Q: The target is profilin from Penicillium: MSWQGWVDQTLVGSTKIDKAAIFSAAGDALLATSAGFNVQQGEVQCILRGFEDSIPLYSGGLYVAGEKLMVTKADDQSIFAEKGKEGVCVVRSSQSIVIAHYPETVQPREAASIVGQLANYLTSIGY

The starting binder is a nanobody, numbered sequentially: QVQLQESGGGLVQAGGSLRLSCAASGITIKFLNLAWYRQTPGKQRERIAIIDPDGSTDYVDSVKGRFTISRDDAKNTMYLQMNSLIPEDTAVYYCNLEFEAITFTPEFWGRGTQVTVSS

A: All structures and binding outcomes here are computed, and none has been measured.

Q: Would I27P be a step backward for this binder?

A: Yes, predicted binding worsens sharply. Ile27, in the binder's CDR1 loop, rests against target Asn120, whereas the proline variant has no reliable bound pose. Proline restricts the backbone, which may disturb the hydrogen bond that neighbouring binder Thr28 makes to Asn120.

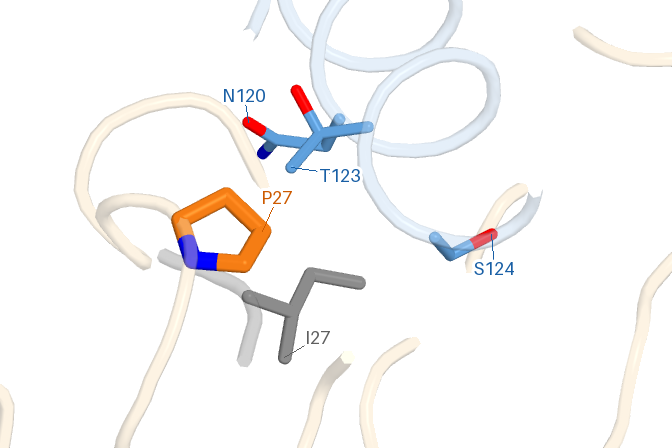
I27P beside target Asn120, Thr123 and Ser124, with the old side chain gray, the new one orange and target residues blue. In every panel, a dashed line is a polar contact in that particular model; the description keeps to bonds found in a majority of the models.

Q: Is binding enhanced by the I102Y variant?

A: No, it is predicted to be greatly diminished. Ile102 in CDR3 touches target Thr10 and Gln117, and with tyrosine the binder cannot be placed with confidence. The long phenol ring may not fit where the compact, branched isoleucine sits.

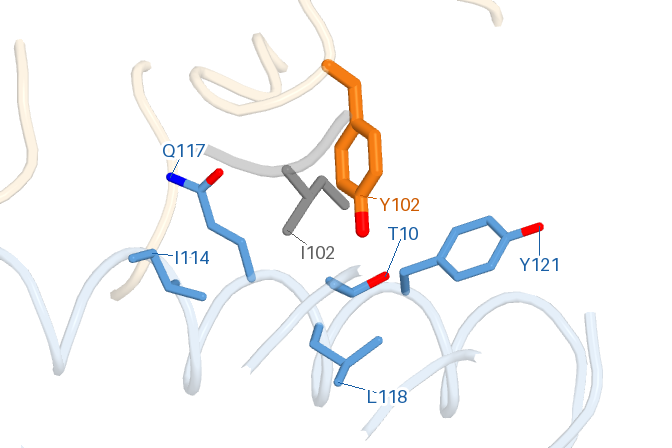
I102Y laid onto the earlier pose, near target Thr10, Ile114 and Gln117.

Q: Does combining T28A, F31G and L32F improve binding?

A: No, it makes predicted binding much worse. In CDR1, the Thr28 backbone hydrogen-bonds to target Asn120, Phe31 lies against target Val91 and Gly116, and Leu32 meets target Gln117. No convincing complex emerges after the swaps. Losing the Phe31 ring is a plausible cause, but the effects cannot be separated here.

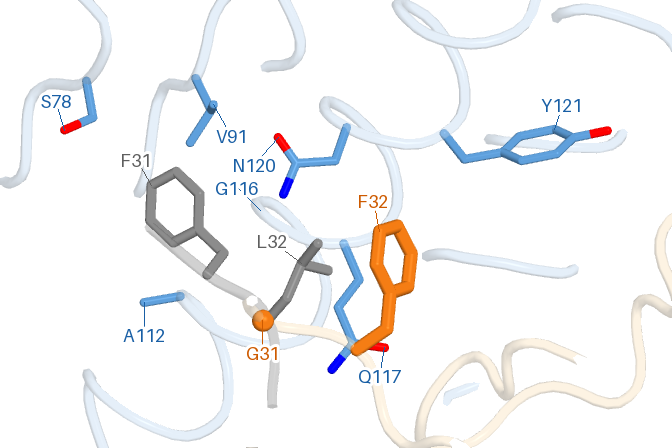
F31G and L32F with target Val91, Gly116 and Gln117.

Q: How would you classify the joint effect of F99M, I102T and F104L on binding?

A: Greatly decreased, in the prediction. These CDR3 residues cover helical parts of the target: Phe99 contacts target Gln117, Asn120 and Tyr121, Ile102 reaches target Thr10 and Gln117, and Phe104 also meets Tyr121. The variant finds no dependable pose, perhaps because it gives up so much nonpolar surface at once.

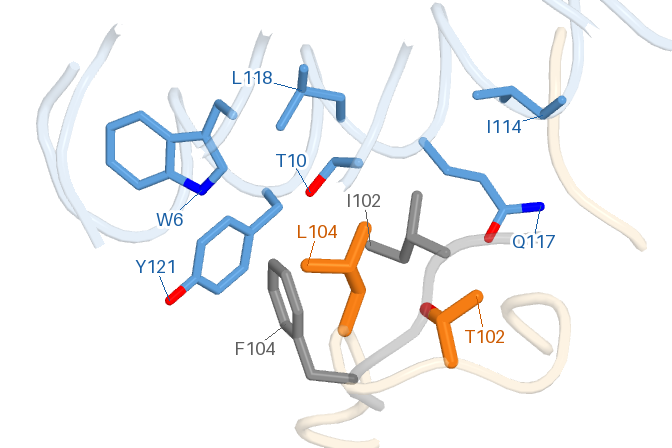
F104L and I102T with target Trp6, Thr10 and Tyr121.

Q: Would F99I, I102M and F108H together set the binder back?

A: Yes, modelled binding falls steeply. Besides altering Phe99 and Ile102 around target Gln117, this replaces the CDR3 ring lying on target Ser124, and the binder's placement becomes uncertain. Isoleucine and methionine are still hydrophobic, so shape may matter, though the histidine could equally be responsible.

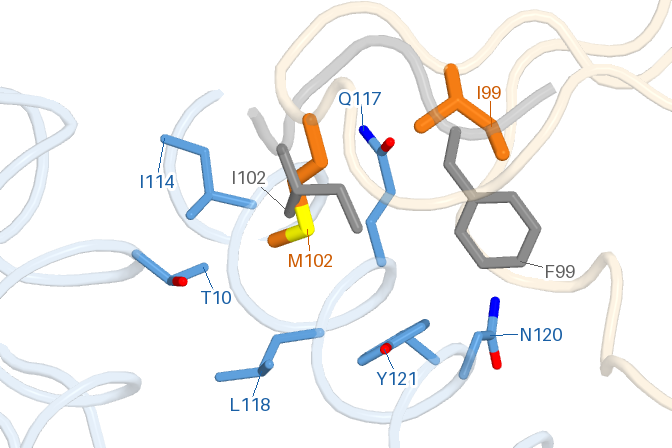
I102M and F99I with target Thr10, Gln117 and Tyr121.

Q: Is binding enhanced by A101I?

A: No, it is predicted to be diminished. Ala101 in CDR3 sits against target Ser113 and Ile114 while its backbone hydrogen-bonds to target Gln117. Isoleucine yields no trustworthy pose, suggesting little room for more than a methyl group.

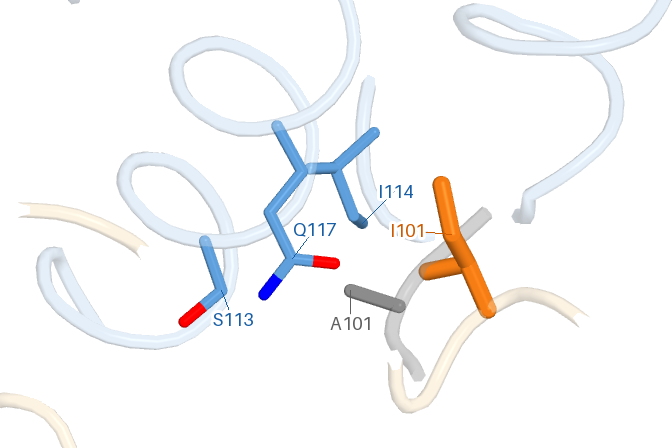
A101I superimposed on the earlier pose, with target Ser113, Ile114 and Gln117.

Q: Does F108E improve binding?

A: No, predicted binding is far weaker. Binder Phe108 leans on target Ser124, and the glutamate variant has no well-defined bound position. A charged carboxylate is probably a poor substitute for the ring's broad nonpolar face.

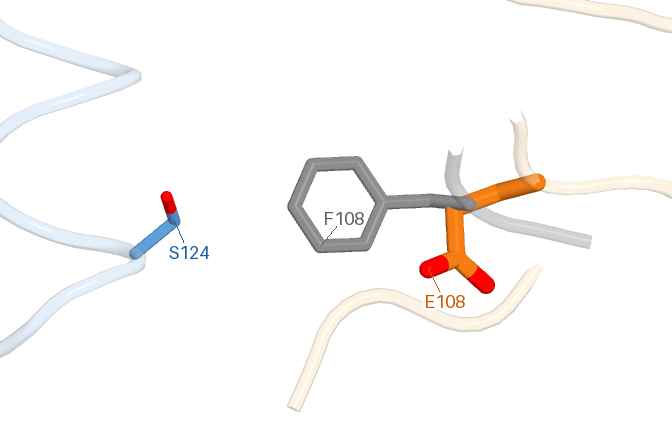
F108E next to target Ser124.

Q: Is binding increased, decreased or unchanged with E100T?

A: Increased, according to the prediction, so this becomes the best design so far. Both glutamate and threonine at this CDR3 position hydrogen-bond to target Gln117 through backbone and side chain. Threonine is shorter and uncharged, but the contacts themselves do not explain the gain.

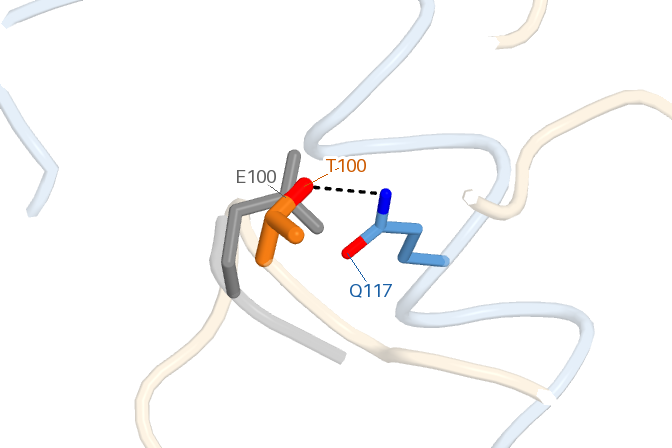
E100T next to target Gln117.

Q: With Thr100 in place, would I102N be a step backward?

A: Yes, a large one in predicted binding. Binder Ile102 here touches target Thr10, Ile114 and Gln117, while asparagine leaves the complex unresolved. It is similar in size but polar, which suggests this patch needs a hydrophobic partner.

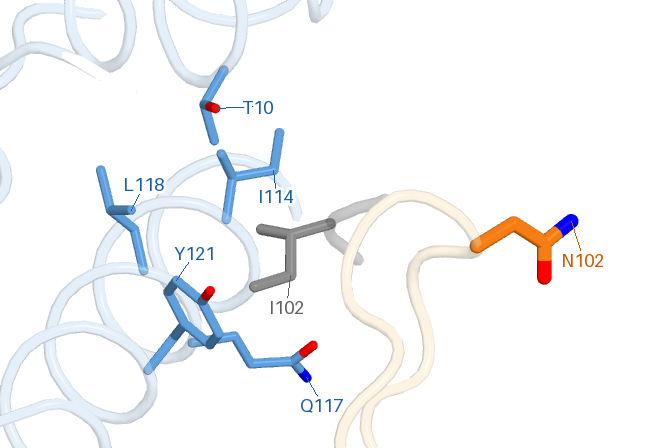
I102N laid onto the earlier pose, near target Thr10, Ile114 and Gln117.

Q: Is binding enhanced by the F31A variant?

A: No, computed binding drops heavily. Binder Phe31 covers target Val91 and Gly116, and its backbone hydrogen-bonds to target Gln117. Alanine could in principle keep that bond, yet gives no credible pose, so the ring probably serves as a hydrophobic anchor between the target's strand and helix.

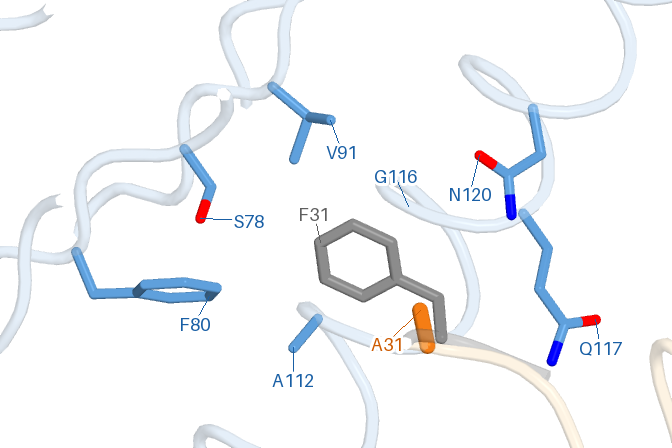
F31A superimposed on the earlier pose, with target Phe80, Val91 and Gly116.

Q: Does L32Y improve binding?

A: No, it makes predicted binding much worse. Tyrosine keeps binder Leu32's contact with target Gln117 and adds packing and a hydrogen bond with target Asn120. However, binder Phe99 loses target Gln117 and Tyr121, and framework Val2 loses target Ser124. The bulky ring seems to gain its bond at the expense of the wider fit.

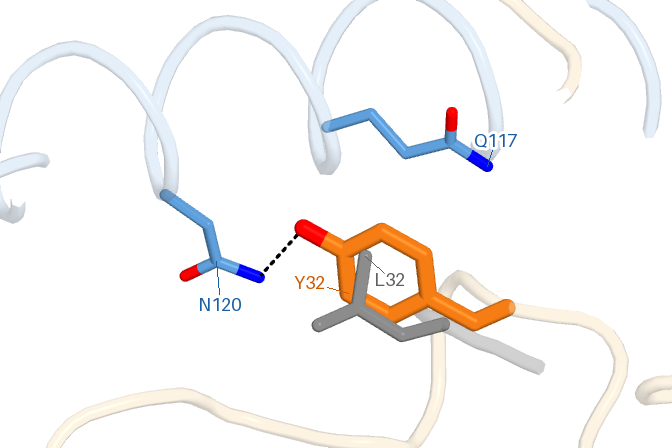
L32Y beside target Gln117 and Asn120.

Q: How would you classify the combined effect of L32Q, D54E and P106A?

A: Predicted binding is increased, and all three join E100T in the best design so far. Binder Gln32 still touches target Gln117 and adds a hydrogen bond to target Asn120. In CDR2, Glu54 stays against target Arg109 but lacks the salt bridge Asp54 makes. In CDR3, Ala106 meets target Tyr121 as proline does, and elsewhere binder Ile27 gains target Thr123. The new hydrogen bond may help, but no single swap can take the credit.

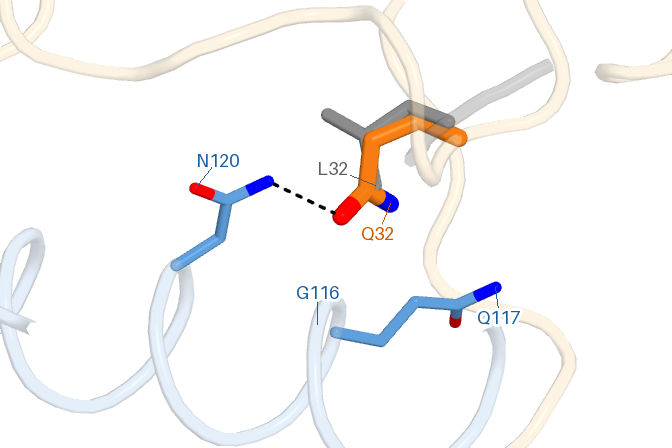
L32Q with target Gly116, Gln117 and Asn120.

Q: Would Q32F be a step backward from there?

A: Yes, modelled binding worsens. Phenylalanine touches target Gln117 and Asn120 but cannot make glutamine's hydrogen bond to the latter. Binder Ile102 gains target Ile114, while binder Ile27 loses target Thr123. The target's two amide side chains appear to suit another amide better than a ring.

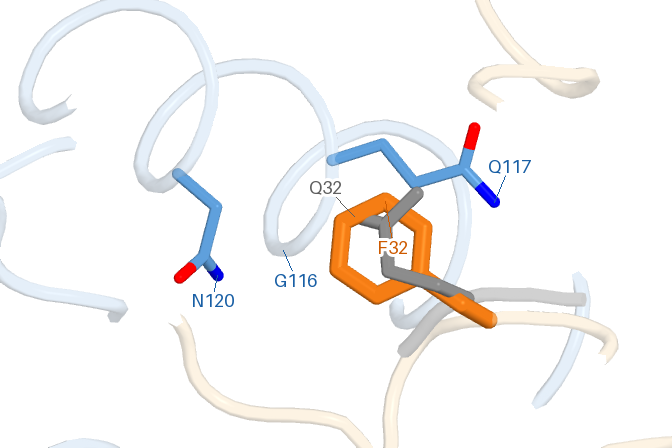
Q32F with target Gly116, Gln117 and Asn120.

Q: Is binding enhanced by Q32I?

A: No, it is expected to be diminished. Isoleucine keeps the contact with target Gln117 but drops the bond to target Asn120. Gln117 also loses its hydrogen bond to the binder's Phe31 backbone and its contact with binder Phe99, and binder Ile27 leaves target Thr123. New contacts, from binder Thr103 to target Met1 and binder Phe104 to Gln117, apparently do not compensate.

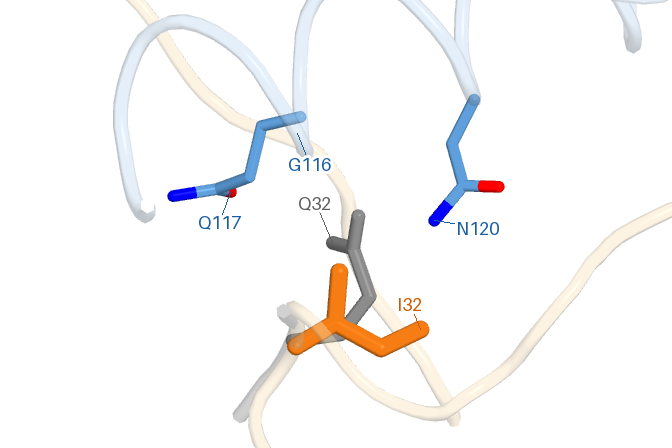
Q32I with target Gly116, Gln117 and Asn120.

Q: Does F99H improve binding?

A: No, predicted binding is far worse. Binder Phe99 spans target Gln117, Asn120 and Tyr121, whereas histidine reaches only Tyr121. Its smaller, more polar ring probably cannot cover this stretch of helix.

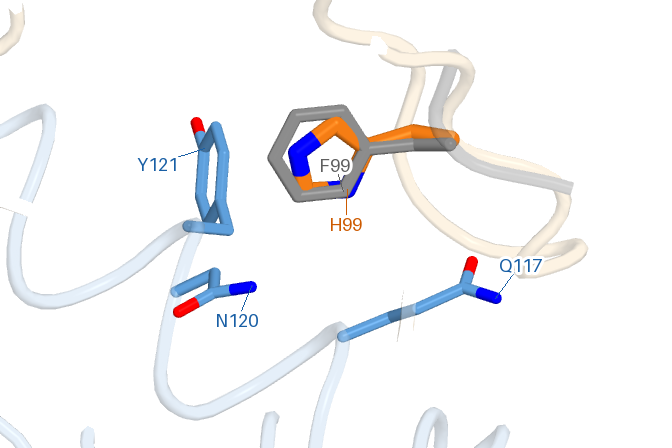
F99H beside target Gln117, Asn120 and Tyr121.

Q: Is binding increased, decreased or unchanged with F104K?

A: Increased, as modelled, and the swap is kept. Like binder Phe104 at this stage, lysine contacts target Trp6 and Tyr121. Binder Ile102 gains target Ile114, while binder Ala106 loses Tyr121. Lysine may lay its hydrocarbon stem along those aromatic rings and offer them a positive charge, though that is an inference.

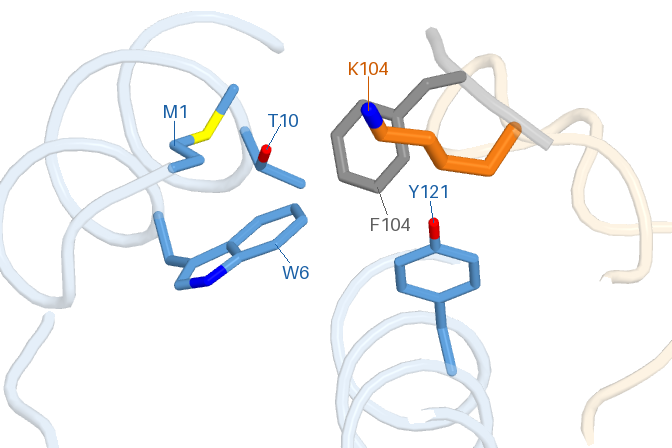
F104K with target Met1, Trp6, Thr10 and Tyr121.

Q: Which design comes out best overall?

A: The one carrying L32Q, D54E, E100T, F104K and P106A. It is predicted to bind far better than the starting nanobody, with a confidently modelled interface.

Its sequence is: QVQLQESGGGLVQAGGSLRLSCAASGITIKFQNLAWYRQTPGKQRERIAIIDPEGSTDYVDSVKGRFTISRDDAKNTMYLQMNSLIPEDTAVYYCNLEFTAITKTAEFWGRGTQVTVSS

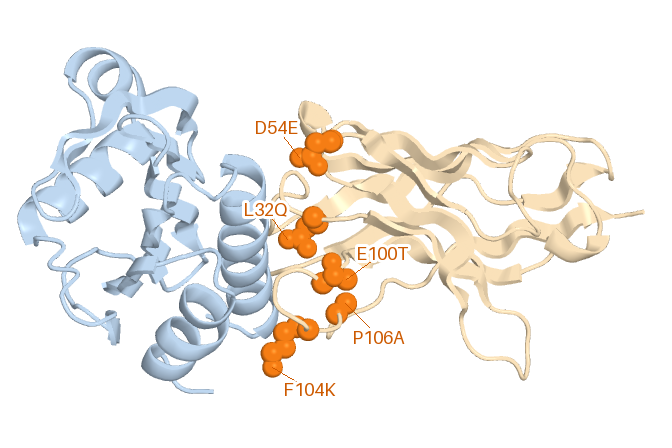
The whole final complex, with profilin pale blue, the nanobody pale orange and side chains that differ from the start as orange spheres.

Q: What does this target want from a binder?

A: The predictions favor CDR1 and CDR3 fitting closely around the target's helical Gln117, Asn120 and Tyr121. The binder's backbone hydrogen-bonds to Gln117 from Phe31, Thr100 and Ala101, and to Asn120 from Thr28. Binder Lys30 adds a salt bridge to target Asp75, though no variant tests it.

For the binder's nonpolar side chains, they favor phenylalanine at 31 and 99, isoleucine at 102 and a small alanine at 101. At 32, slender, hydrogen-bonding glutamine fares better than phenylalanine or isoleucine. Threonine is preferred to glutamate at 100, and lysine to phenylalanine at 104, beside target Trp6 and Tyr121.

They disfavor proline at binder position 27, loss of the ring at 31, histidine at 99, extra bulk at 101, polar or oversized residues at 102, and glutamate at 108. They also disfavor gaining a hydrogen bond at the cost of the surrounding packing, as tyrosine at 32 appears to do.